Designing a minibinder against a plant mitogen-activated protein kinase kinase

The target is a mitogen-activated protein kinase kinase from Mesangiospermae: MEYIDMGTLETLAKNGVSLSEQLLSKICYQVLSGLEYLHSHKIIHRDLKPSNILIDSKMDVKISDFGVSKIMQRTLDPCNSYVGTCAYMSPERFDPDTYGSNYDGYAGDIWSLGLTLLELYMGHFPYLAPGQRPDWATLMCAICIGEPPRLPDGASESFRSFIDCCLQKDSSRRWSATQLLSHSFVSSVGRK

The starting minibinder is: SSPAIERVFAVNRQVLRLIRAGESQQAILDFLRRALRRNERLGRGFTAMVTRQLIEWVKENIQ

A model of the two together, with the target as the first chain:
């Protein structure tokens, strides 16, 4: 298994490093390439989030082997896990009665990707105000009842479009990893 | 998922059903208070904590 001698995207964001759209585009391309590979082999990650995305000093990005759901069996730190375990789950994971017959685990990974990118851009978890204490009830109700979070004013239209292609309540309207690799937010990176 | 997370999902789904059915704040709080007592009696600390959070959320957000 490949070892990356750098931290996670969670660590990078916590250290106050500003993640520009240019950097996020490069990270996103590499994460999508990993997701497209997994999905083409019928593997759903199930736990995509900043702490499961590794980055080294050369800005090479890998999805953590510890986050591949069919191989990963448990979190190592359940005491701090309540927001981190469920916070990035798509609405249909929380509310199968409304969405259950249409559950698409691949589309669930895409939701988690969109939420991760939005968090890295905003510098805080999108469903919580900066510094707000995590609250399961608020989180579950916001995800299931509310509208998906959106990029703040000032973000490019390309990035806004990309996030909208990920963060659809209806999983059938989310783009696949293959489609997202052709999206303008990431497609110029792939031409290099 | 763990049994504790599944129990929390079950409480949350029932709250969502009651909201979508147009039930009153009082009816939703009655359900949540019963769920809270049950989970406390069974020693389910995490589920009870989330149920208390749902009670406060309903008080603030449901008419």
């Amino acid at each position: 298994m490949e070892y990356i001698d750098m931290g996670t995207l969670e660590t990078l964001a916590k250290n106050g490093v500003s993640l520009s759209e240019q950097l996020l585009s490069k990270i996103c391309y590499q994460v999508l390439s990993g997701l497209e590979y997994l999905h083409s082999h019928k593997i759903i990650h199930r736990d995509l989030k900043p702490s499961n995305i590794l980055i080294d000093s050369k800005m090479d990005v890998k999805i953590s082997d510890f986050g591949v759901s069919k191989i990963m069996q448990r979190t190592l730190d359940p005491c701090n896990s309540y927001v981190g375990t469920c916070a990035y789950m798509s609405p249909e994971r929380f509310d199968p009665d409304t969405y259950g017959s249409n559950y698409d685990g691949y589309a669930g990974d895409i939701w988690s990707l969109g939420l991760t990118l939005l968090e890295l851009y905003m510098g805080h978890f999108p469903y919580l105000a900066p510094g707000q204490r995590p609250d399961w009830a608020t989180l579950m109700c916001a995800i299931c009842i509310g509208e998906p979070p959106r990029l703040p004013d000032g973000a490019s239209e390309s990035f806004r479009s990309f996030i909208d292609c990920c963060l659809q309540k209806d999983s059938s309207r989310r783009w696949s990893a293959t489609q997202l690799l052709s999206h303008s937010f990431v497609s110029s990176v792939g031409r290099k | 998922s763990s049994p504790a997370i599944e129990r929390v999902f079950a409480v949350n789904r029932q709250v969502l059903r009651l909201i979508r059915a147009g039930e009153s704040q009082q009816a939703i709080l009655d359900f949540l208070r019963r769920a809270l007592r049950r989970n406390e009696r069974l020693g389910r600390g995490f589920t009870a904590m989330v149920t208390r959070q749902l009670i406060e959320w309903v008080k603030e957000n449901i008419q």

All structures and changes in binding described here are predictions, not measurements.

I5->Y is likely neutral for binding relative to the starting design, the first reference. In helix 1, I5 rests against target C86. The tyrosine meets target Y82 instead, while binder F46 loses touch with target W136. These changes may cancel out, and the reference stays as it is.

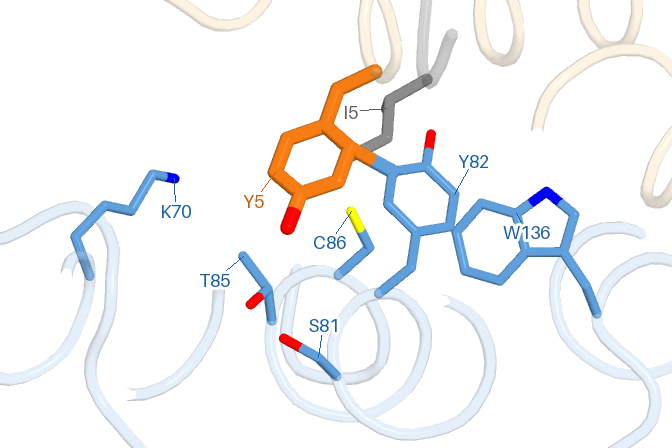
I5->Y near target Y82, C86 and W136, with the old side chain gray, the new one orange and target residues blue. In every panel, a dashed line is a polar contact in that particular model; some don't hold up in repeat predictions, and the text doesn't count them.

With R17->Y + F46->Y, the predicted affinity falls. In the reference, R17 in helix 1 forms a salt bridge with target D97, and F46 in helix 3 lies against target Y82 and W136. The variant cannot be placed reliably on the target. Either the lost charge or the added hydroxyl at position 46 could be responsible, and neither edit is kept.

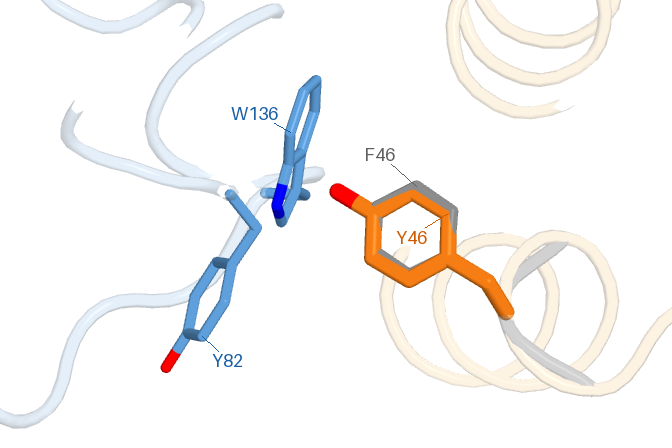
F46->Y laid onto the earlier design's pose, beside target Y82 and W136.

R13->P + R20->M yields a binder expected to grip the target less firmly than the reference. In helix 1, R13 touches target P96, while R20 makes a salt bridge to target D95 and a hydrogen bond to target T98. The variant's binding mode is uncertain. Proline may distort the helix and methionine cannot form the salt bridge, but their effects are not separated here. Both are dropped.

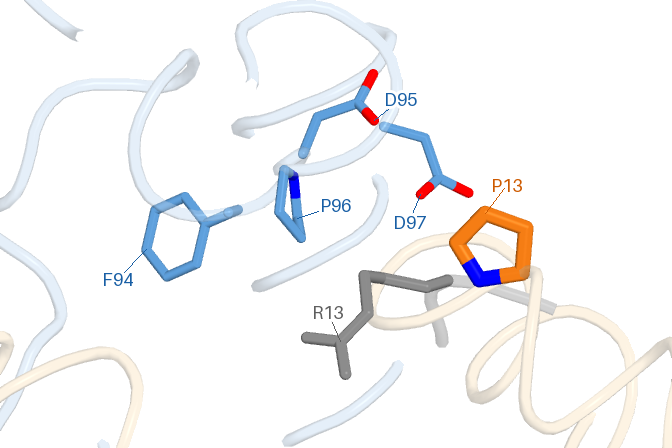
R13->P beside target F94, D95, P96 and D97.

The N12->L + R38->E mutant should, by prediction, bind much more avidly than the reference. In helix 1, N12 contacts target M140; leucine also reaches target F94, and binder R13 gains a hydrogen bond to the F94 backbone. Position 38, in helix 2, has no lasting target contact before or after. A better match to a nonpolar patch is the likelier explanation, though neither edit is tested alone. This design becomes the reference.

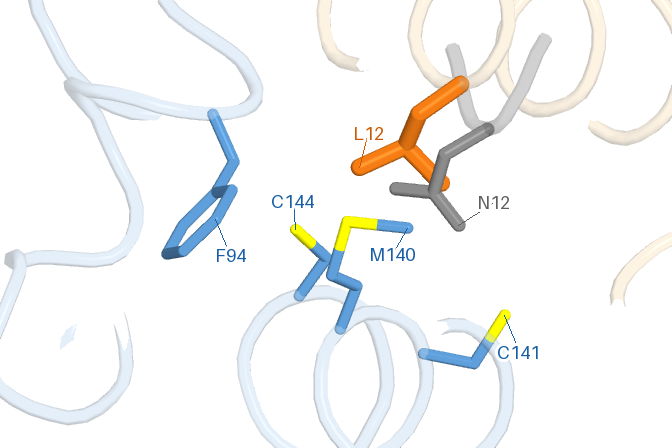
N12->L among target F94, M140, C141 and C144.

W57->T is likely to be highly detrimental to binding relative to the reference. W57, in helix 3, covers target C141 and I145. Threonine is probably too small to span that hydrophobic surface, and no dependable model of the complex emerges. Tryptophan stays.

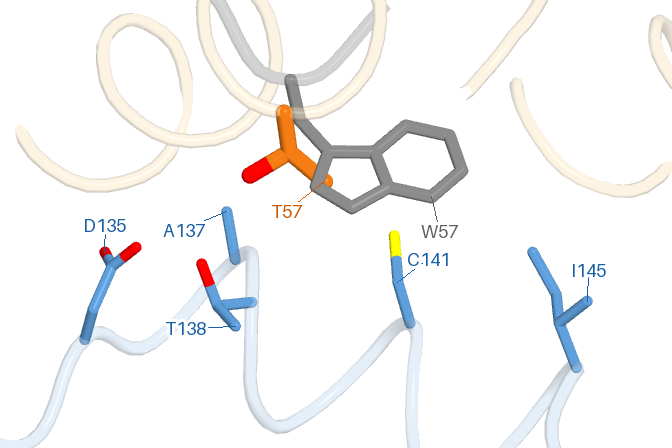
W57->T near target A137, C141 and I145.

With I5->Y, now made alongside L12 and E38, the predicted affinity rises. Position 5 trades target C86 for T85 and W136. Binder R13 gains contact with target D95, and binder F9 loses target C86. The ring finds different partners than it did in the starting design, which may explain why a previously neutral edit now helps. This design is the new reference.

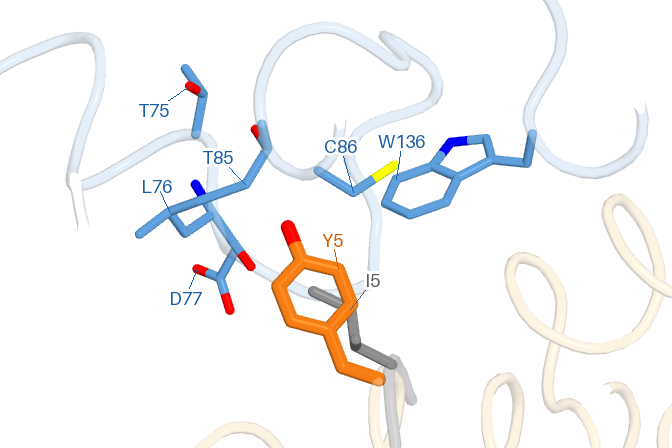
I5->Y near target T85, C86 and W136.

A4->Y yields a binder modelled to grip less firmly than the reference. A4, in helix 1, only grazes target P78, whereas tyrosine lies against target Y82 and hydrogen bonds to it. Binder F9 and F46 also pick up target C86 and Y82, respectively. These added contacts do not explain the decline, and alanine stays.

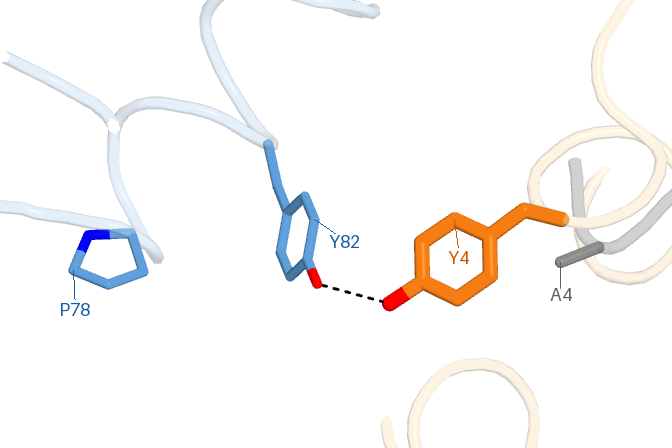
A4->Y beside target P78 and Y82.

The R20->L mutant is expected to bind far less avidly than the reference. R20 pairs with the charge of target D95, and both touches and hydrogen bonds to target T98. Leucine can supply neither polar interaction, which probably explains why the design has no well-defined position on the target. The edit is discarded.

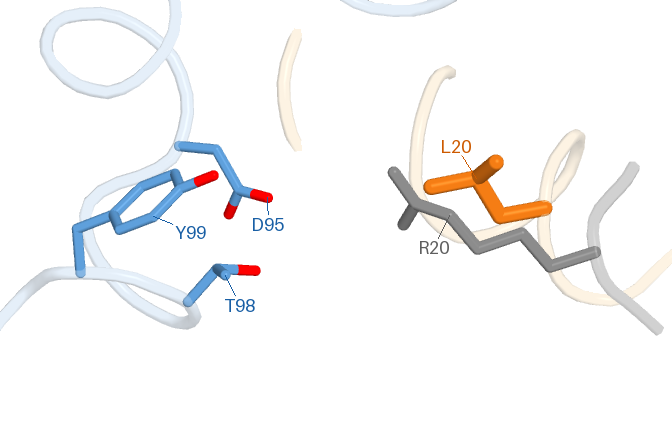
R20->L facing target D95, T98 and Y99.

R20->S + W57->V is predicted to be very detrimental to binding relative to the reference. Serine lacks the charge and reach that R20 brings to target D95 and T98, and valine offers target C141 and I145 much less surface than tryptophan. The new contacts cannot be assigned with confidence. Both positions also suffer when edited singly, so both may contribute, and neither edit is kept.

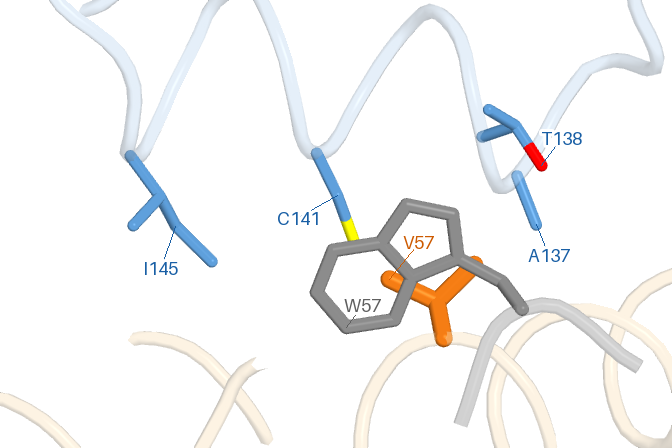
W57->V near target A137, T138, C141 and I145.

With R13->Y, the computed affinity falls sharply. R13 donates a hydrogen bond to the backbone of target F94 and lies along target D95. The variant has no reliable placement; a rigid, uncharged ring plausibly suits this acidic stretch less than a flexible cation does. Arginine is retained.

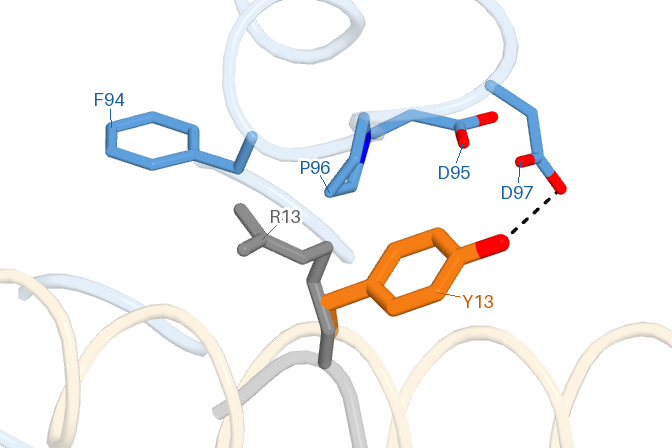
R13->Y beside target F94, D95, P96 and D97.

I19->T yields a binder predicted to grip far less firmly than the reference. I19, in helix 1, only brushes target I145, so its contacts hardly account for so large a loss or for the variant's uncertain placement. A smaller, polar residue may disturb the binder's own helix or packing. Isoleucine stays.

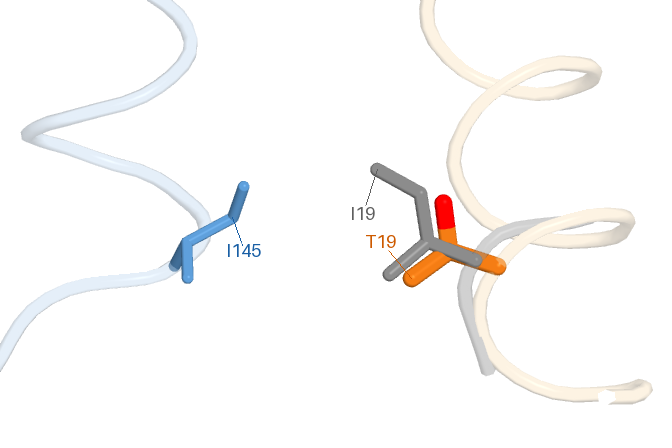
I19->T laid onto the earlier design's pose, near target I145.

The L16->K mutant is expected to bind much less avidly than the reference. L16, in helix 1, sits against target D95, C144 and I145. Lysine might seem a partner for the aspartate, but no convincing complex results. Burying a charge beside the cysteine and isoleucine is the probable cost, and the edit is dropped.

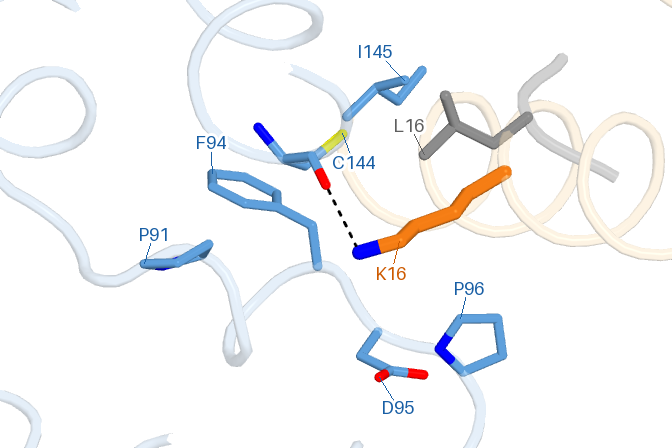
L16->K among target F94, D95, C144 and I145.

Q53->R is likely to be strongly detrimental to binding relative to the reference. Q53, in helix 3, touches target D135 and hydrogen bonds to the backbone of target W136 and A137. The variant's geometry is unresolved. Arginine complements the charge of D135, but it is longer and cannot accept hydrogen bonds from backbone amides, which may matter more. Glutamine remains.

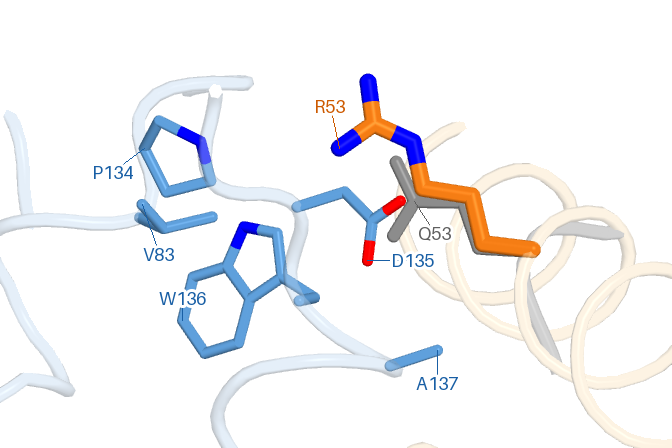
Q53->R laid onto the earlier design's pose, near target D135, W136 and A137.

With F46->W, the predicted affinity drops steeply. In the current reference, F46 touches target P78 and W136. Tryptophan keeps W136 and exchanges P78 for target Y82, while binder R13 loses target D95. The bulkier ring may shift how the binder sits, though these modest changes do not fully explain the loss. The reference is unchanged.

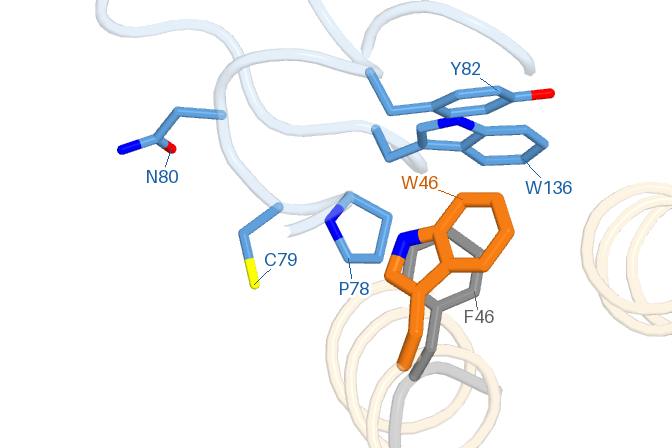
F46->W near target P78, Y82 and W136.

L12->F yields a binder predicted to grip more firmly than the reference. Phenylalanine keeps leucine's contacts with target F94 and M140 and extends to target C141 and C144. Binder F9 gains target W136, while binder L16 gives up C144. The larger ring appears to fill this hydrophobic patch more completely, and the design becomes the reference.

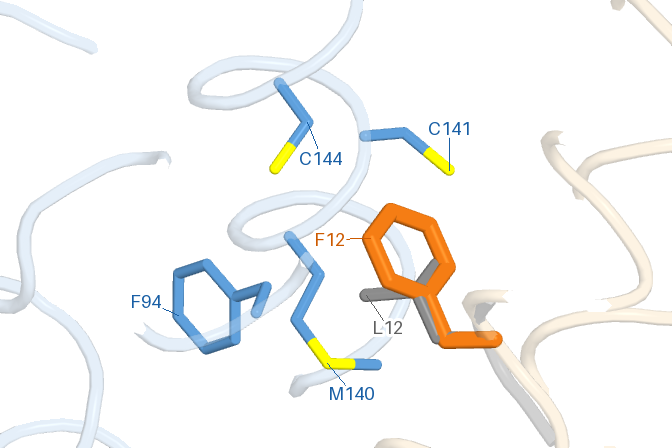
L12->F among target F94, M140, C141 and C144.

The Q53->E mutant is expected to bind about as well as the reference. Glutamate preserves the contact with target D135 and the backbone hydrogen bonds to target W136 and A137, but puts a like charge near D135. Binder F9 gains target R93, and binder M49 gains target Y82. Together with the arginine result, this suggests that shape and hydrogen bond acceptance outweigh charge here. The edit is not carried forward.

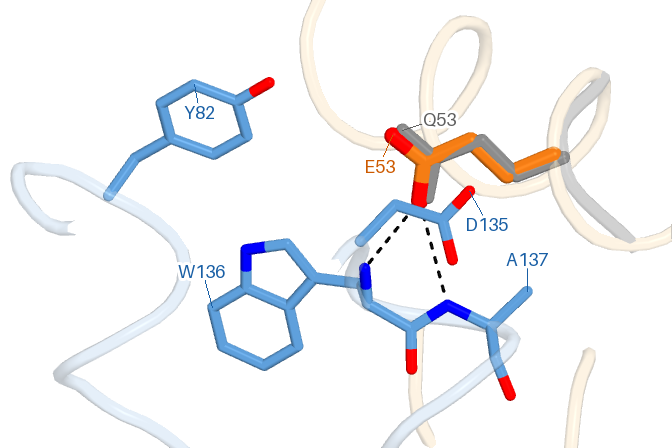
Q53->E near target Y82, D135, W136 and A137.

The best design overall carries I5->Y + N12->F + R38->E. It is predicted to bind far better than the starting design, and its interface is modelled with confidence.

Its sequence is: SSPAYERVFAVFRQVLRLIRAGESQQAILDFLRRALRENERLGRGFTAMVTRQLIEWVKENIQ

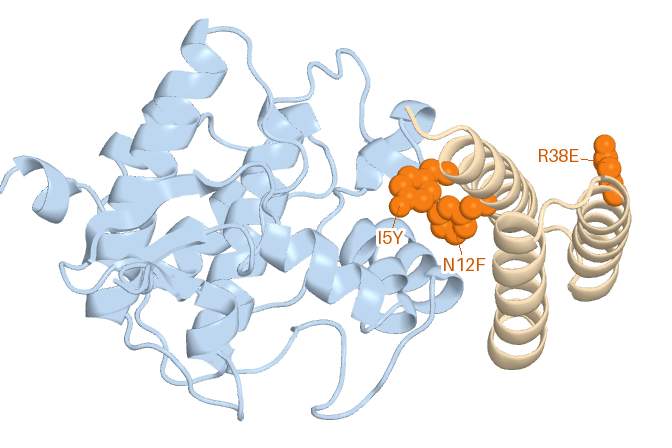
The final complex, with the target pale blue, the binder pale orange and the side chains from I5->Y + N12->F + R38->E as orange spheres.

The predictions favor a binder that covers the target's hydrophobic surface with helices 1 and 3. Binder position 12 does best with a large nonpolar side chain, phenylalanine among those tried, against target F94, M140, C141 and C144. Binder L16 and W57 cover target I145, while binder Y5, F9, F46 and V50 surround target W136, although the benefit of Y5 depends on the surrounding sequence. The favored polar contacts come from arginines at binder positions 13 and 20, facing the target stretch from F94 to Y99, and from glutamine or glutamate at position 53, facing the backbone of target W136 and A137.

The predictions disfavor shrinking binder W57, replacing R13 or R20, putting lysine at 16 or threonine at 19, and introducing the bulkier Y4, W46 or R53. Neither extra contacts nor an opposite charge near a target aspartate is enough by itself to improve predicted binding.